The target is the curli assembly protein CsgC from Pollutimonas, or possibly one domain of it. Its site combines the side chains of several strands with an adjoining loop, and the binder is a nanobody.

Target sequence: MVADSNIQVWLETFAKAQPAVVVPYVRSSADTTLRYKVRTVKKSDTGKTVIGQGGVVTVLANVPAALSHMSLSRTPNDECEIDLVLSEAGAADRNYHFKCPD

Starting nanobody: QVQLVESGGGLVQAGDSLTLSCAASGRTSSIFAMGWFRQHPGKEREFVASILAIVGKTYYADSVKGRFTISRDDVKNMVYLQMNSLKPEDTAVYYCAAVRQGVTYPLAEQYQYWGQGTQVTVSS

Backbone model:
Amino acid sequence: MVADSNIQVWLETFAKAQPAVVVPYVRSSADTTLRYKVRTVKKSDTGKTVIGQGGVVTVLANVPAALSHMSLSRTPNDECEIDLVLSEAGAADRNYHFKCPD
Amino acid sequence: QVQLVESGGGLVQAGDSLTLSCAASGRTSSIFAMGWFRQHPGKEREFVASILAIVGKTYYADSVKGRFTISRDDVKNMVYLQMNSLKPEDTAVYYCAAVRQGVTYPLAEQYQYWGQGTQVTVSS
């Protein structure tokens, strides 16, 4: 039988934290090891800020893995995006782009 | 460079409650998640519960859901495991663990720091 590996990525926002925090999650239909890079890109009238985090996570089939805490500190006119890259051996990188919540 | 010390273990009767504590010291600001694992005689460590350090999201093994509660106190750098309705099968050495990077919460091998363990014995 051929296993079909599907990867789902989502963000969970914890607005009660001060400042609010975003946690990216990943779930896979099969066991795998993923390298991840998460970048927050903020653009304001004073400039551009890029904050990056990365690591390696062992993912069990259908068990969510939490990747990092990403603080959201912004003004009303800021543009804010989150980029996530997942790398798996023998496969092409997977790129995910999100607008920051709220 | 994180030290973890468990306390609160002991001998109790089935149906009793017990609270375990884990004191974290050292470079605690880098901790992403903490958890509790337990080890029955002759078996591998098994997941009990975990909590994300900043946001406080919790996860539980099915065998303890509804009976055990994990919590933390940021000010004291403490993590607690409240264990209610204890059963003889809860008898084990309980270990506190911590990790500084992304984690699949039930995988013991992903946790980087471990305490020495505290014995919990539940008599029938």
């Amino acid at each position: 039988m051929v296993a079909d590996s599907n990867i789902q990525v989502w963000l969970e926002t914890f607005a009660k934290a001060q400042p609010a925090v975003v946690v990216p999650y990943v779930r896979s239909s099969a066991d795998t090891t993923l390298r991840y890079k998460v970048r927050t890109v903020k653009k304001s009238d004073t400039g551009k800020t890029v904050i990056g985090q990365g690591g390696v996570v062992t993912v069990l089939a259908n068990v969510p893995a939490a990747l990092s805490h990403m603080s959201l500190s912004r003004t009303p006119n800021d543009e804010c995006e989150i980029d996530l890259v997942l790398s798996e051996a023998g496969a092409a990188d997977r790129n995910y782009h999100f607008k920051c919540p709220d | 460079q994180v030290q973890l010390v468990e306390s609160g273990g002991g001998l109790v009767q089935a149906g009793d409650s017990l609270t375990l504590s884990c004191a974290a010291s050292g470079r605690t600001s880098s901790i992403f998640a903490m958890g509790w694992f337990r080890q029955h005689p002759g078996k591998e460590r098994e997941f009990v519960a975990s909590i994300l350090a900043i946001v406080g999201k919790t996860y539980y093994a099915d065998s303890v859901k509804g009976r055990f509660t994990i919590s933390r106190d940021d000010v004291k750098n403490m993590v607690y495991l409240q264990m209610n309705s204890l059963k003889p099968e809860d008898t084990a050495v309980y270990y506190c663990a911590a990790v500084r990077q992304g984690v699949t919460y039930p995988l013991a091998e992903q946790y980087q720091y471990w305490g020495q363990g505290t014995q919990v014995t539940v008599s029938s």

Residues are numbered sequentially along each chain, not by an antibody scheme. Every structure here, and every verdict on binding, is computed rather than measured. Each mutant is made from and compared with the template, the best design so far. Substitutions are always in the nanobody.

Would Thr104 to Arg with Leu107 to Val, both in CDR3, likely compromise the nanobody's hold on the target?

Result: Yes, likely severely, and no reliable pose emerges. In the template, Thr104 hydrogen-bonds to the backbone of target Thr58 and touches Leu60 and Val63, while Leu107 rests on target Thr58 and Leu60. Arginine may be too long for this spot, or valine too short.

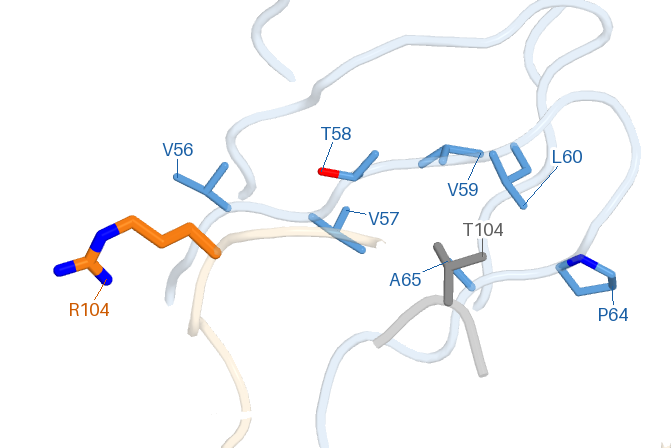
Thr104 to Arg on the template's pose near target Thr58 and Leu60, with the old side chain gray, the new one orange and target residues blue. Dashes in these pictures mark polar contacts in a single prediction; a bond that most other predictions lack is treated as absent in the text.

Will the target be bound less tightly after Leu52 to Tyr in CDR2 and Gly102 to Arg in CDR3?

Result: Yes, far less tightly, the prediction says. Leu52 lies against target Ala66, and the backbone of Gly102 hydrogen-bonds to target Tyr36. Both replacements add bulk, but the mutant cannot be placed with confidence, so we cannot see which is responsible.

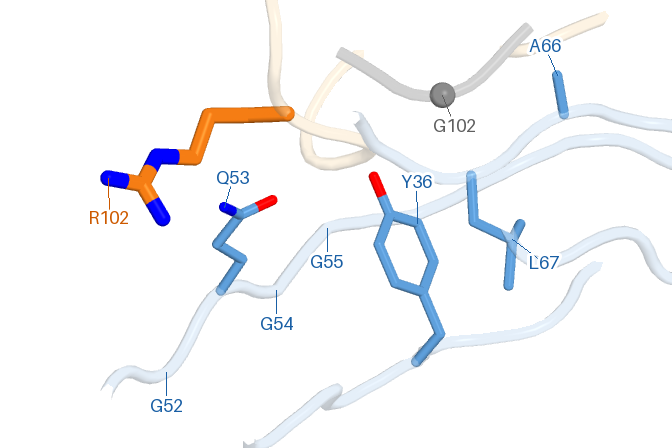
Gly102 to Arg on the template's pose, near target Tyr36, Ala66 and Leu67.

Does the variant with Gly102 to Pro and Tyr105 to Pro, both in CDR3, enhance binding?

Result: No, predicted binding drops sharply, with no dependable pose. Proline restricts the backbone and has no amide hydrogen to donate. That could upset the bond from position 102 to target Tyr36, while the second proline removes the ring that meets target Val63.

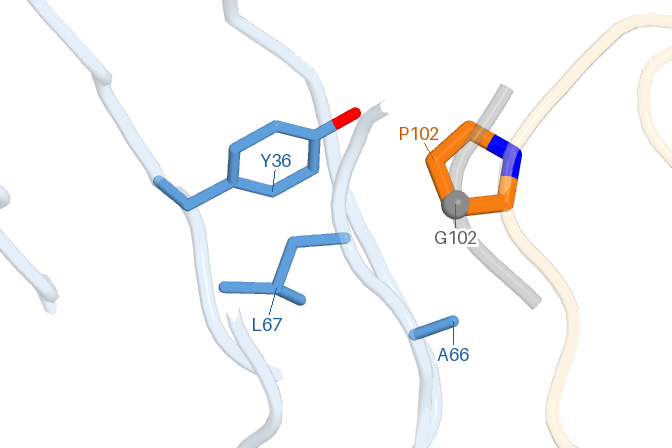
Gly102 to Pro, with target Tyr36, Ala66 and Leu67.

Would Gly102 to Arg on its own likely loosen the hold?

Result: Yes, it probably loosens it greatly. This substitution alone is enough to leave the pose uncertain. Glycine has no side chain and can bring its backbone close to target Tyr36, so we infer that arginine lacks room or disfavors the loop's shape.

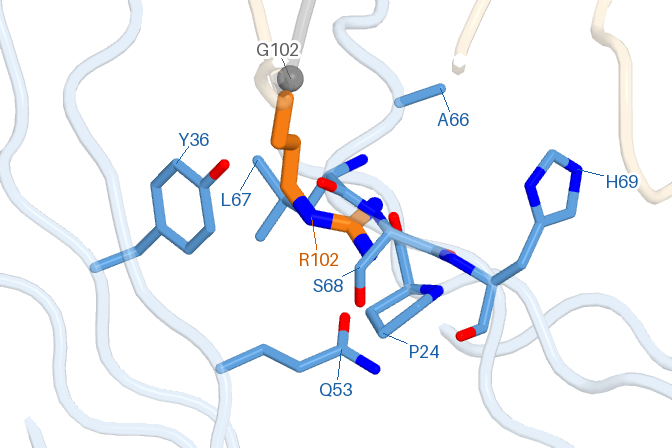
Gly102 to Arg on the template's pose, near target Tyr36, Gln53 and Leu67.

Will binding be weaker after Leu52 to Met and Ile54 to Thr in CDR2?

Result: Yes, it is predicted to be much weaker, and the placement becomes unreliable. Leu52 touches target Ala66, and Ile54 touches target His69. Methionine is more flexible and threonine smaller and more polar, so either could erode this packing.

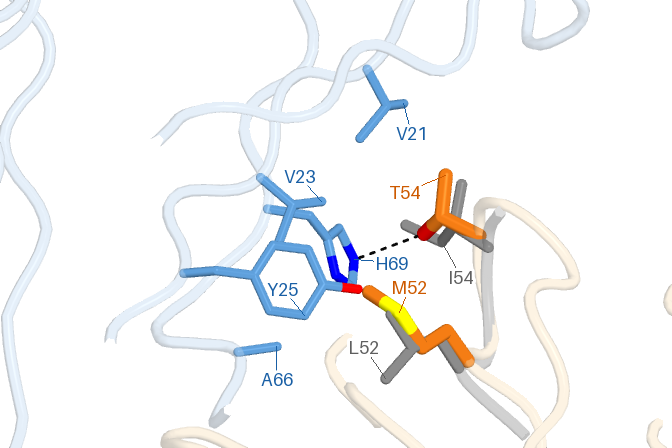
Leu52 to Met and Ile54 to Thr, with target Val21, Val23, Ala66 and His69.

Does pairing Phe32 to Met in CDR1 with Thr104 to Gly in CDR3 strengthen binding?

Result: No, modelled binding falls steeply, and no trustworthy pose remains. Phe32 spreads its ring over target Ala66, Leu67, Ser68 and His69, a flat face that methionine cannot offer. Glycine also removes the hydroxyl and methyl that Thr104 presents near target Thr58 and Val63.

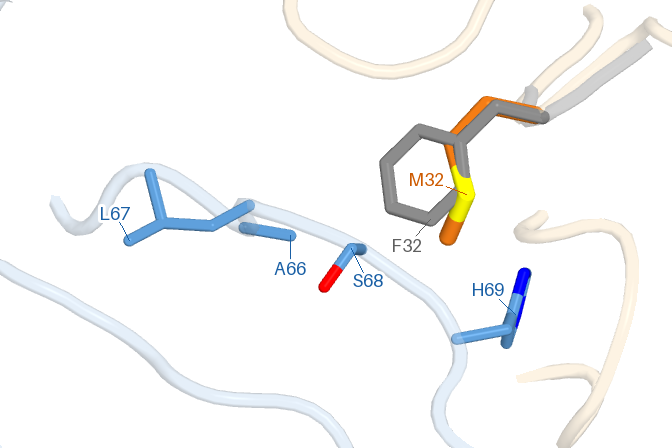
Phe32 to Met on the template's pose, beside target Ala66 through His69.

Would Gly102 to Leu with Tyr105 to Gln likely compromise the hold?

Result: Yes, the hold is expected to suffer badly, and the binding geometry is unresolved. Leucine is uncharged but, like arginine, may crowd the approach to target Tyr36. Glutamine puts a polar group where a ring met target Val63, so we cannot blame leucine alone.

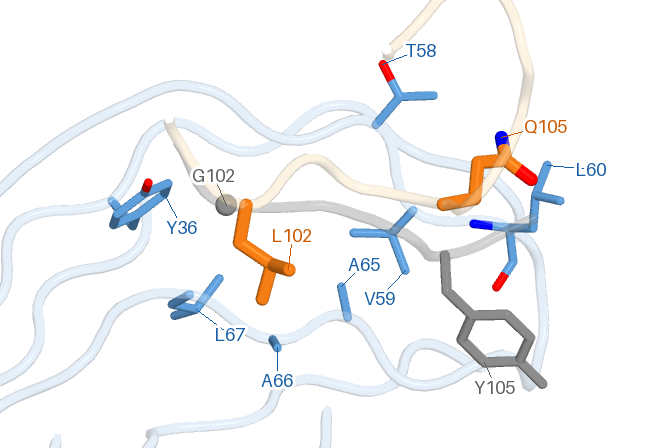
Gly102 to Leu and Tyr105 to Gln on the template's pose, near target Tyr36, Leu60 and Ala66.

Will the target be bound less tightly after Phe32 to Leu alone?

Result: Yes, far less tightly by prediction, with no credible pose. Leucine keeps the position hydrophobic, so that property is apparently not enough. The target stretch from Ala66 to His69 seems to need the breadth of the ring.

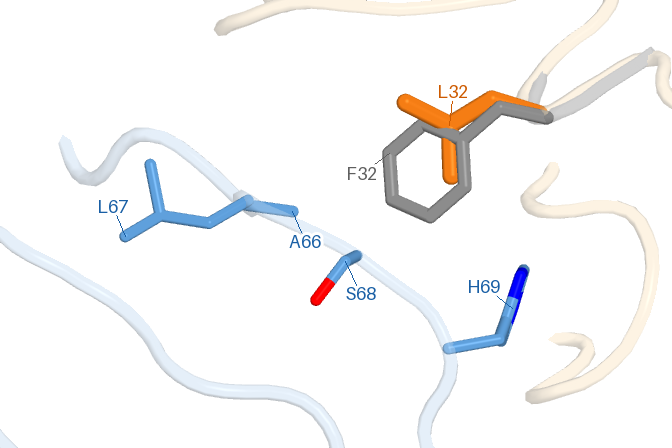
Phe32 to Leu on the template's pose, beside target Ala66 through His69.

Does the variant with Phe32 to Ser and Tyr105 to Phe bind better?

Result: No, computed binding is greatly reduced, and the pose is in doubt. Position 105, next to target Val63, loses only a hydroxyl, whereas position 32 loses its entire ring. Given the leucine result, we suspect the serine, though the pair does not prove it.

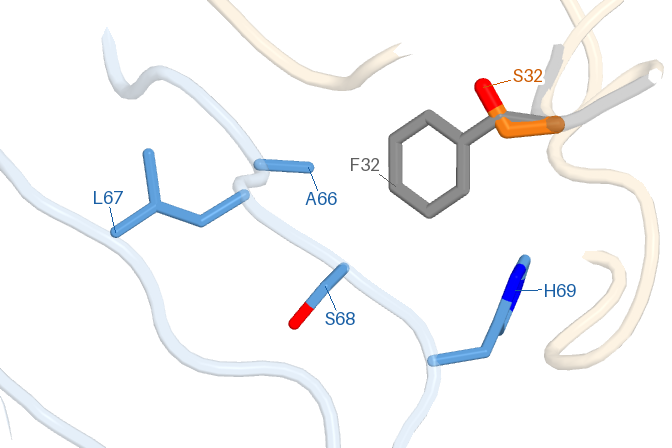
Phe32 to Ser on the template's pose, beside target Ala66 through His69.

Would Leu52 to Asn with Leu107 to Trp likely weaken the hold?

Result: Yes, likely by a wide margin, and the nanobody finds no convincing position. Asparagine brings a polar amide to the methyl of target Ala66, while tryptophan may overfill the space by target Thr58 and Leu60. Their effects cannot be separated.

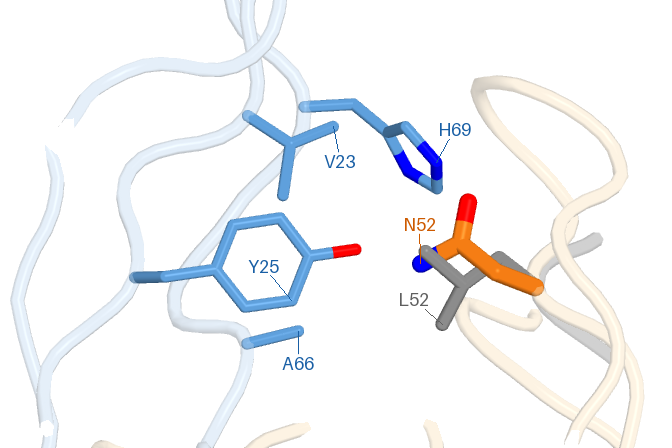
Leu52 to Asn on the template's pose, near target Val23, Tyr25 and Ala66.

Will the target be bound less tightly after Ile54 to Leu and Thr58 to Pro in the nanobody's CDR2?

Result: No, it is predicted to be bound more tightly, and this mutant becomes the template. Ile54 touched only target His69, while leucine, branching farther from the backbone, also reaches target Val21. Nanobody position 58 makes no lasting contact before or after, though proline could stiffen the loop. Either substitution may contribute.

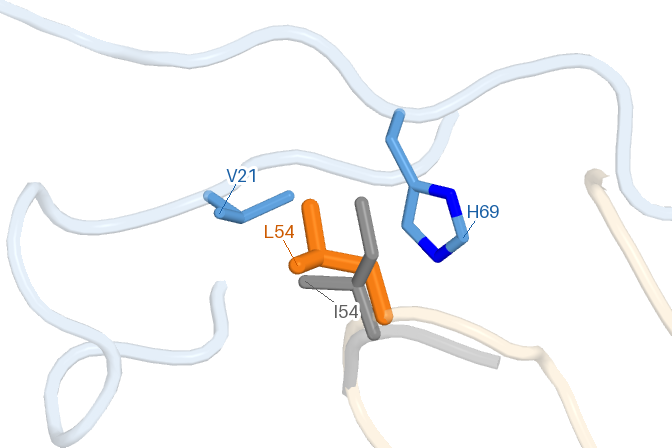
Ile54 to Leu, with target Val21 and His69.

Does combining Gly102 to Lys with Thr104 to Phe enhance binding?

Result: No, it greatly reduces predicted binding and leaves no reliable pose. In this template, Gly102 bonds both to target Tyr36 and to the backbone of target Leu67, a close fit that lysine may disturb. Phenylalanine is bulky and lacks a hydroxyl to offer the backbone of target Thr58.

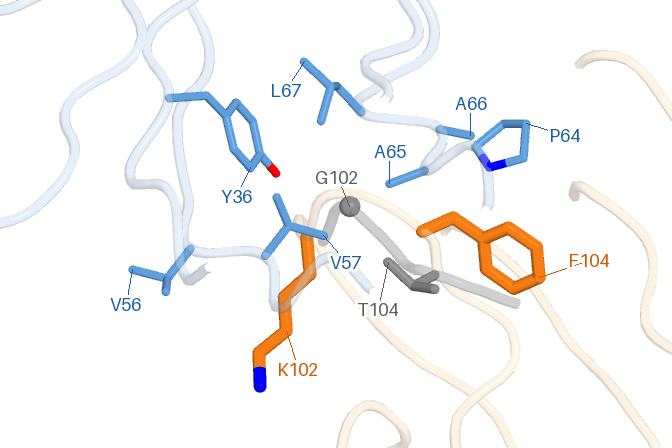
Thr104 to Phe and Gly102 to Lys on the template's pose, near target Tyr36, Val57 and Leu67.

Would Phe32 to Ser with Pro106 to Tyr in CDR3 likely compromise the hold?

Result: Yes, likely severely, and the arrangement of the complex is uncertain. Serine again removes the ring covering target Ala66 through His69. Tyrosine replaces a compact, rigid residue resting on target Val63, but we cannot judge its separate effect.

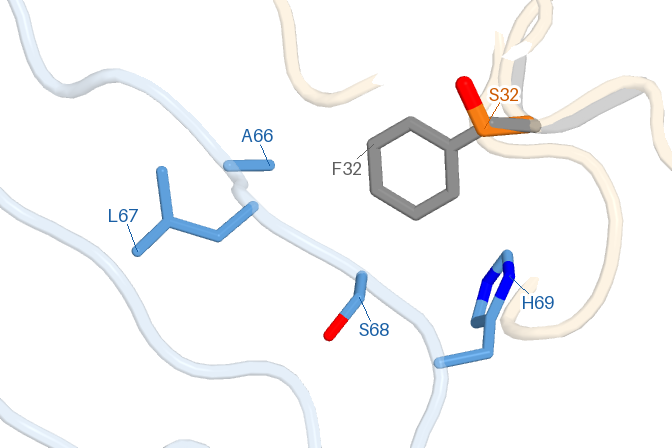
Phe32 to Ser on the template's pose, beside target Ala66 through His69.

Will binding be weaker after Tyr105 to Phe and Gln112 to Lys, both in CDR3?

Result: No, it is modelled as stronger, and both substitutions enter the template. The ring at 105 shifts from target Val63 to Ala66, while nanobody Leu52 loses its contact with Ala66. Neither residue at 112 touches the target consistently. Dropping the hydroxyl may suit these nonpolar surroundings, but the credit belongs to the pair. The result also supports our suspicion of serine in the earlier mutant containing Phe105.

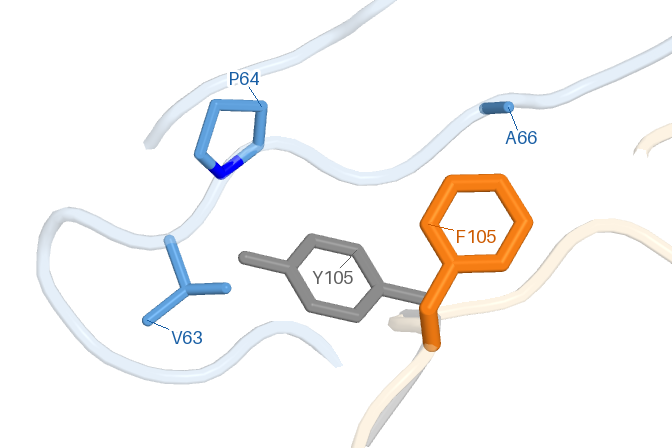
Tyr105 to Phe, with target Val63, Pro64 and Ala66.

Does the Phe105 to Ile variant enhance binding?

Result: Yes, it enhances predicted binding, and isoleucine is carried forward. Phenylalanine lay against target Ala66, whereas isoleucine only grazes target Pro64, so the contacts do not explain the gain. Perhaps a smaller, branched hydrophobic residue helps CDR3 settle. An aromatic ring is evidently dispensable here.

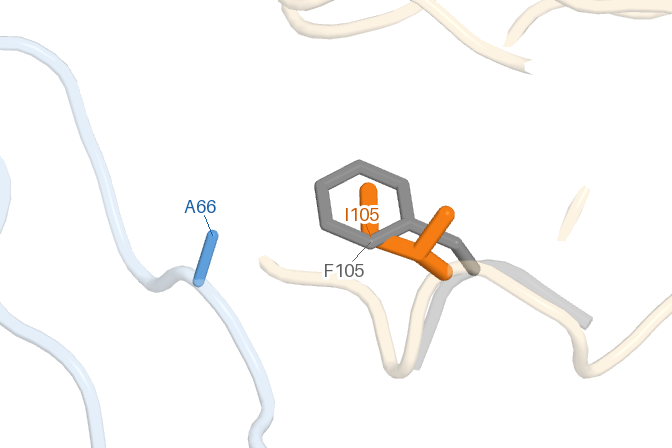
Phe105 to Ile, with target Ala66.

Would Phe32 to Met with Gly102 to Ala likely loosen the hold?

Result: Yes, it probably loosens it greatly, and here we have a pose to inspect. Met32 keeps target Ala66, Ser68 and His69 but loses Leu67. Ala102 touches target Tyr36, Val57 and Leu67, yet glycine's hydrogen bonds to Tyr36 and Leu67 are gone. So is a bond from nanobody Gln101 to the backbone of target Val56. Even a methyl may push the loop out of alignment, although methionine could share the blame.

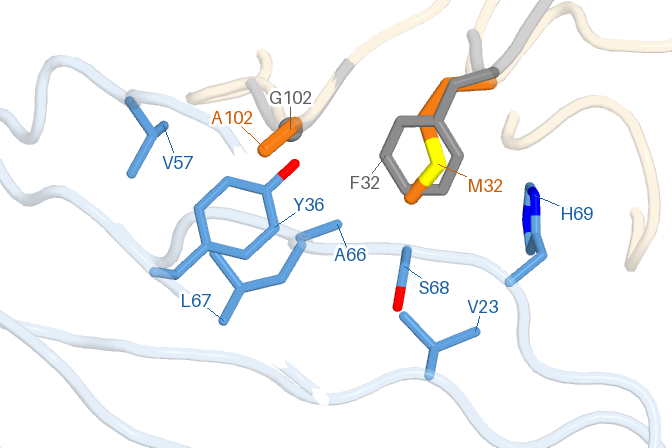
Phe32 to Met and Gly102 to Ala, with target Tyr36, Val57 and Ala66 through His69.

Will the target be bound less tightly after Val103 to Met and Thr104 to Ile in CDR3?

Result: Yes, much less tightly in the model, which yields no dependable pose. Val103 pairs backbone to backbone with target Ala66, a bond methionine could in principle keep. Isoleucine is branched like threonine and could still touch target Val63, but it has no hydroxyl for the backbone of target Thr58. That loss is a plausible cause, though not an isolated one.

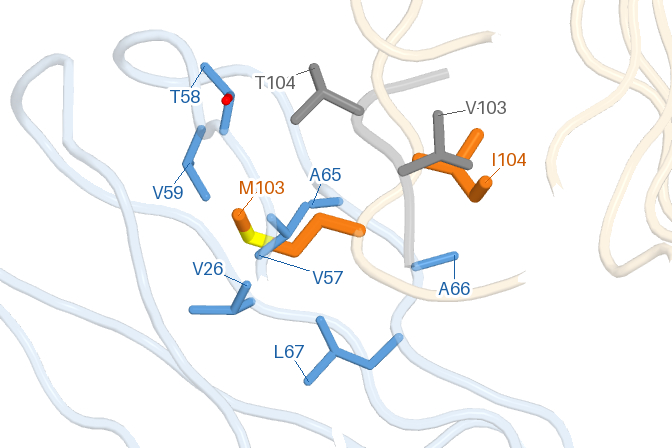
Thr104 to Ile and Val103 to Met on the template's pose, near target Val57, Thr58 and Ala66.

Does the variant with Leu54 to Tyr and Leu107 to Phe improve binding?

Result: No, it reduces predicted binding, and the template stands. Leu54 met target Val21 and His69, while tyrosine loses Val21 and only brushes His69. Phe107 keeps leucine's contacts with target Thr58 and Leu60, and the backbone of nanobody Ala53 gains a hydrogen bond to target His69. Poorer packing at 54 is the likelier explanation, though both positions changed.

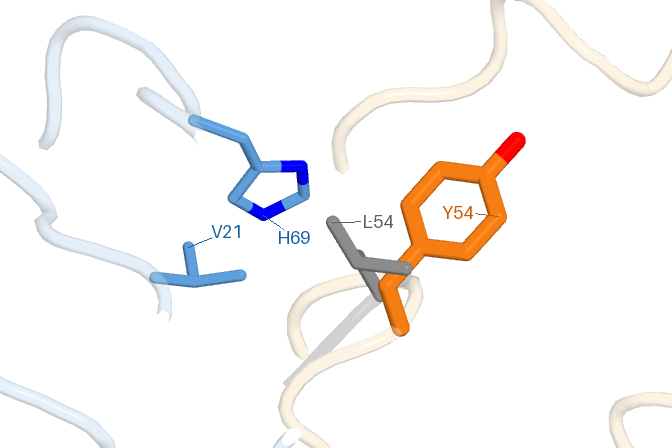
Leu54 to Tyr, with target Val21 and His69.

The best design overall carries Ile54 to Leu, Thr58 to Pro, Tyr105 to Ile and Gln112 to Lys. It is predicted to bind far better than the starting nanobody, and its interface is modelled with confidence.

Final nanobody: QVQLVESGGGLVQAGDSLTLSCAASGRTSSIFAMGWFRQHPGKEREFVASILALVGKPYYADSVKGRFTISRDDVKNMVYLQMNSLKPEDTAVYYCAAVRQGVTIPLAEQYKYWGQGTQVTVSS

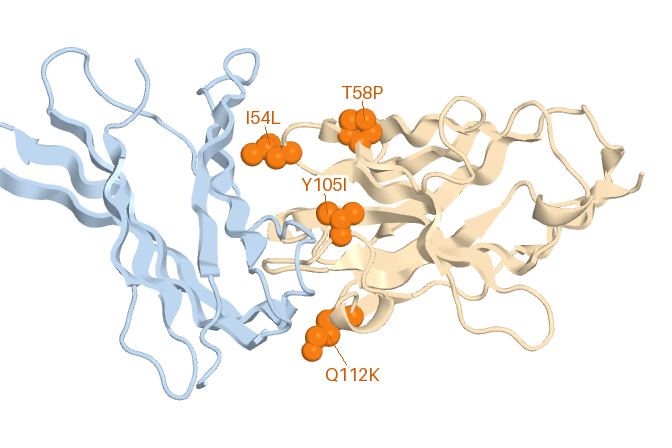
The whole final complex, with the target pale blue, the nanobody pale orange and the side chains that differ from the start as orange spheres.

What, then, does this target want? The predictions favor a phenylalanine at nanobody position 32, covering target Ala66 through His69, and a CDR3 that lies close enough to hydrogen-bond with the target's backbone. There, Gln101 bonds to target Val56, Gly102 to Leu67 and also Tyr36, Val103 to Ala66, and Thr104 to Thr58. Nanobody Pro106, Leu107 and Gln110 add packing on target Val63, Leu60, Thr58 and Val57.

In CDR2, the predictions favor aliphatic side chains, with Leu52 on target Val23, Leu54 on Val21 and His69, and Val55 on Phe14, Val21 and His69. Nanobody Lys57 forms a salt bridge with target Glu12, and Tyr59 hydrogen-bonds to target Tyr25, though neither was varied. At 105, isoleucine is preferred to phenylalanine despite making little contact. Pro58 and Lys112 arrived in favorable pairs, and their own worth is unknown.

The predictions argue against giving up the ring at 32, adding a side chain at 102, or replacing the small hydroxyl-bearing residue at 104. Only Phe32 to Leu and Gly102 to Arg support those warnings singly, and the rest of the evidence comes from pairs.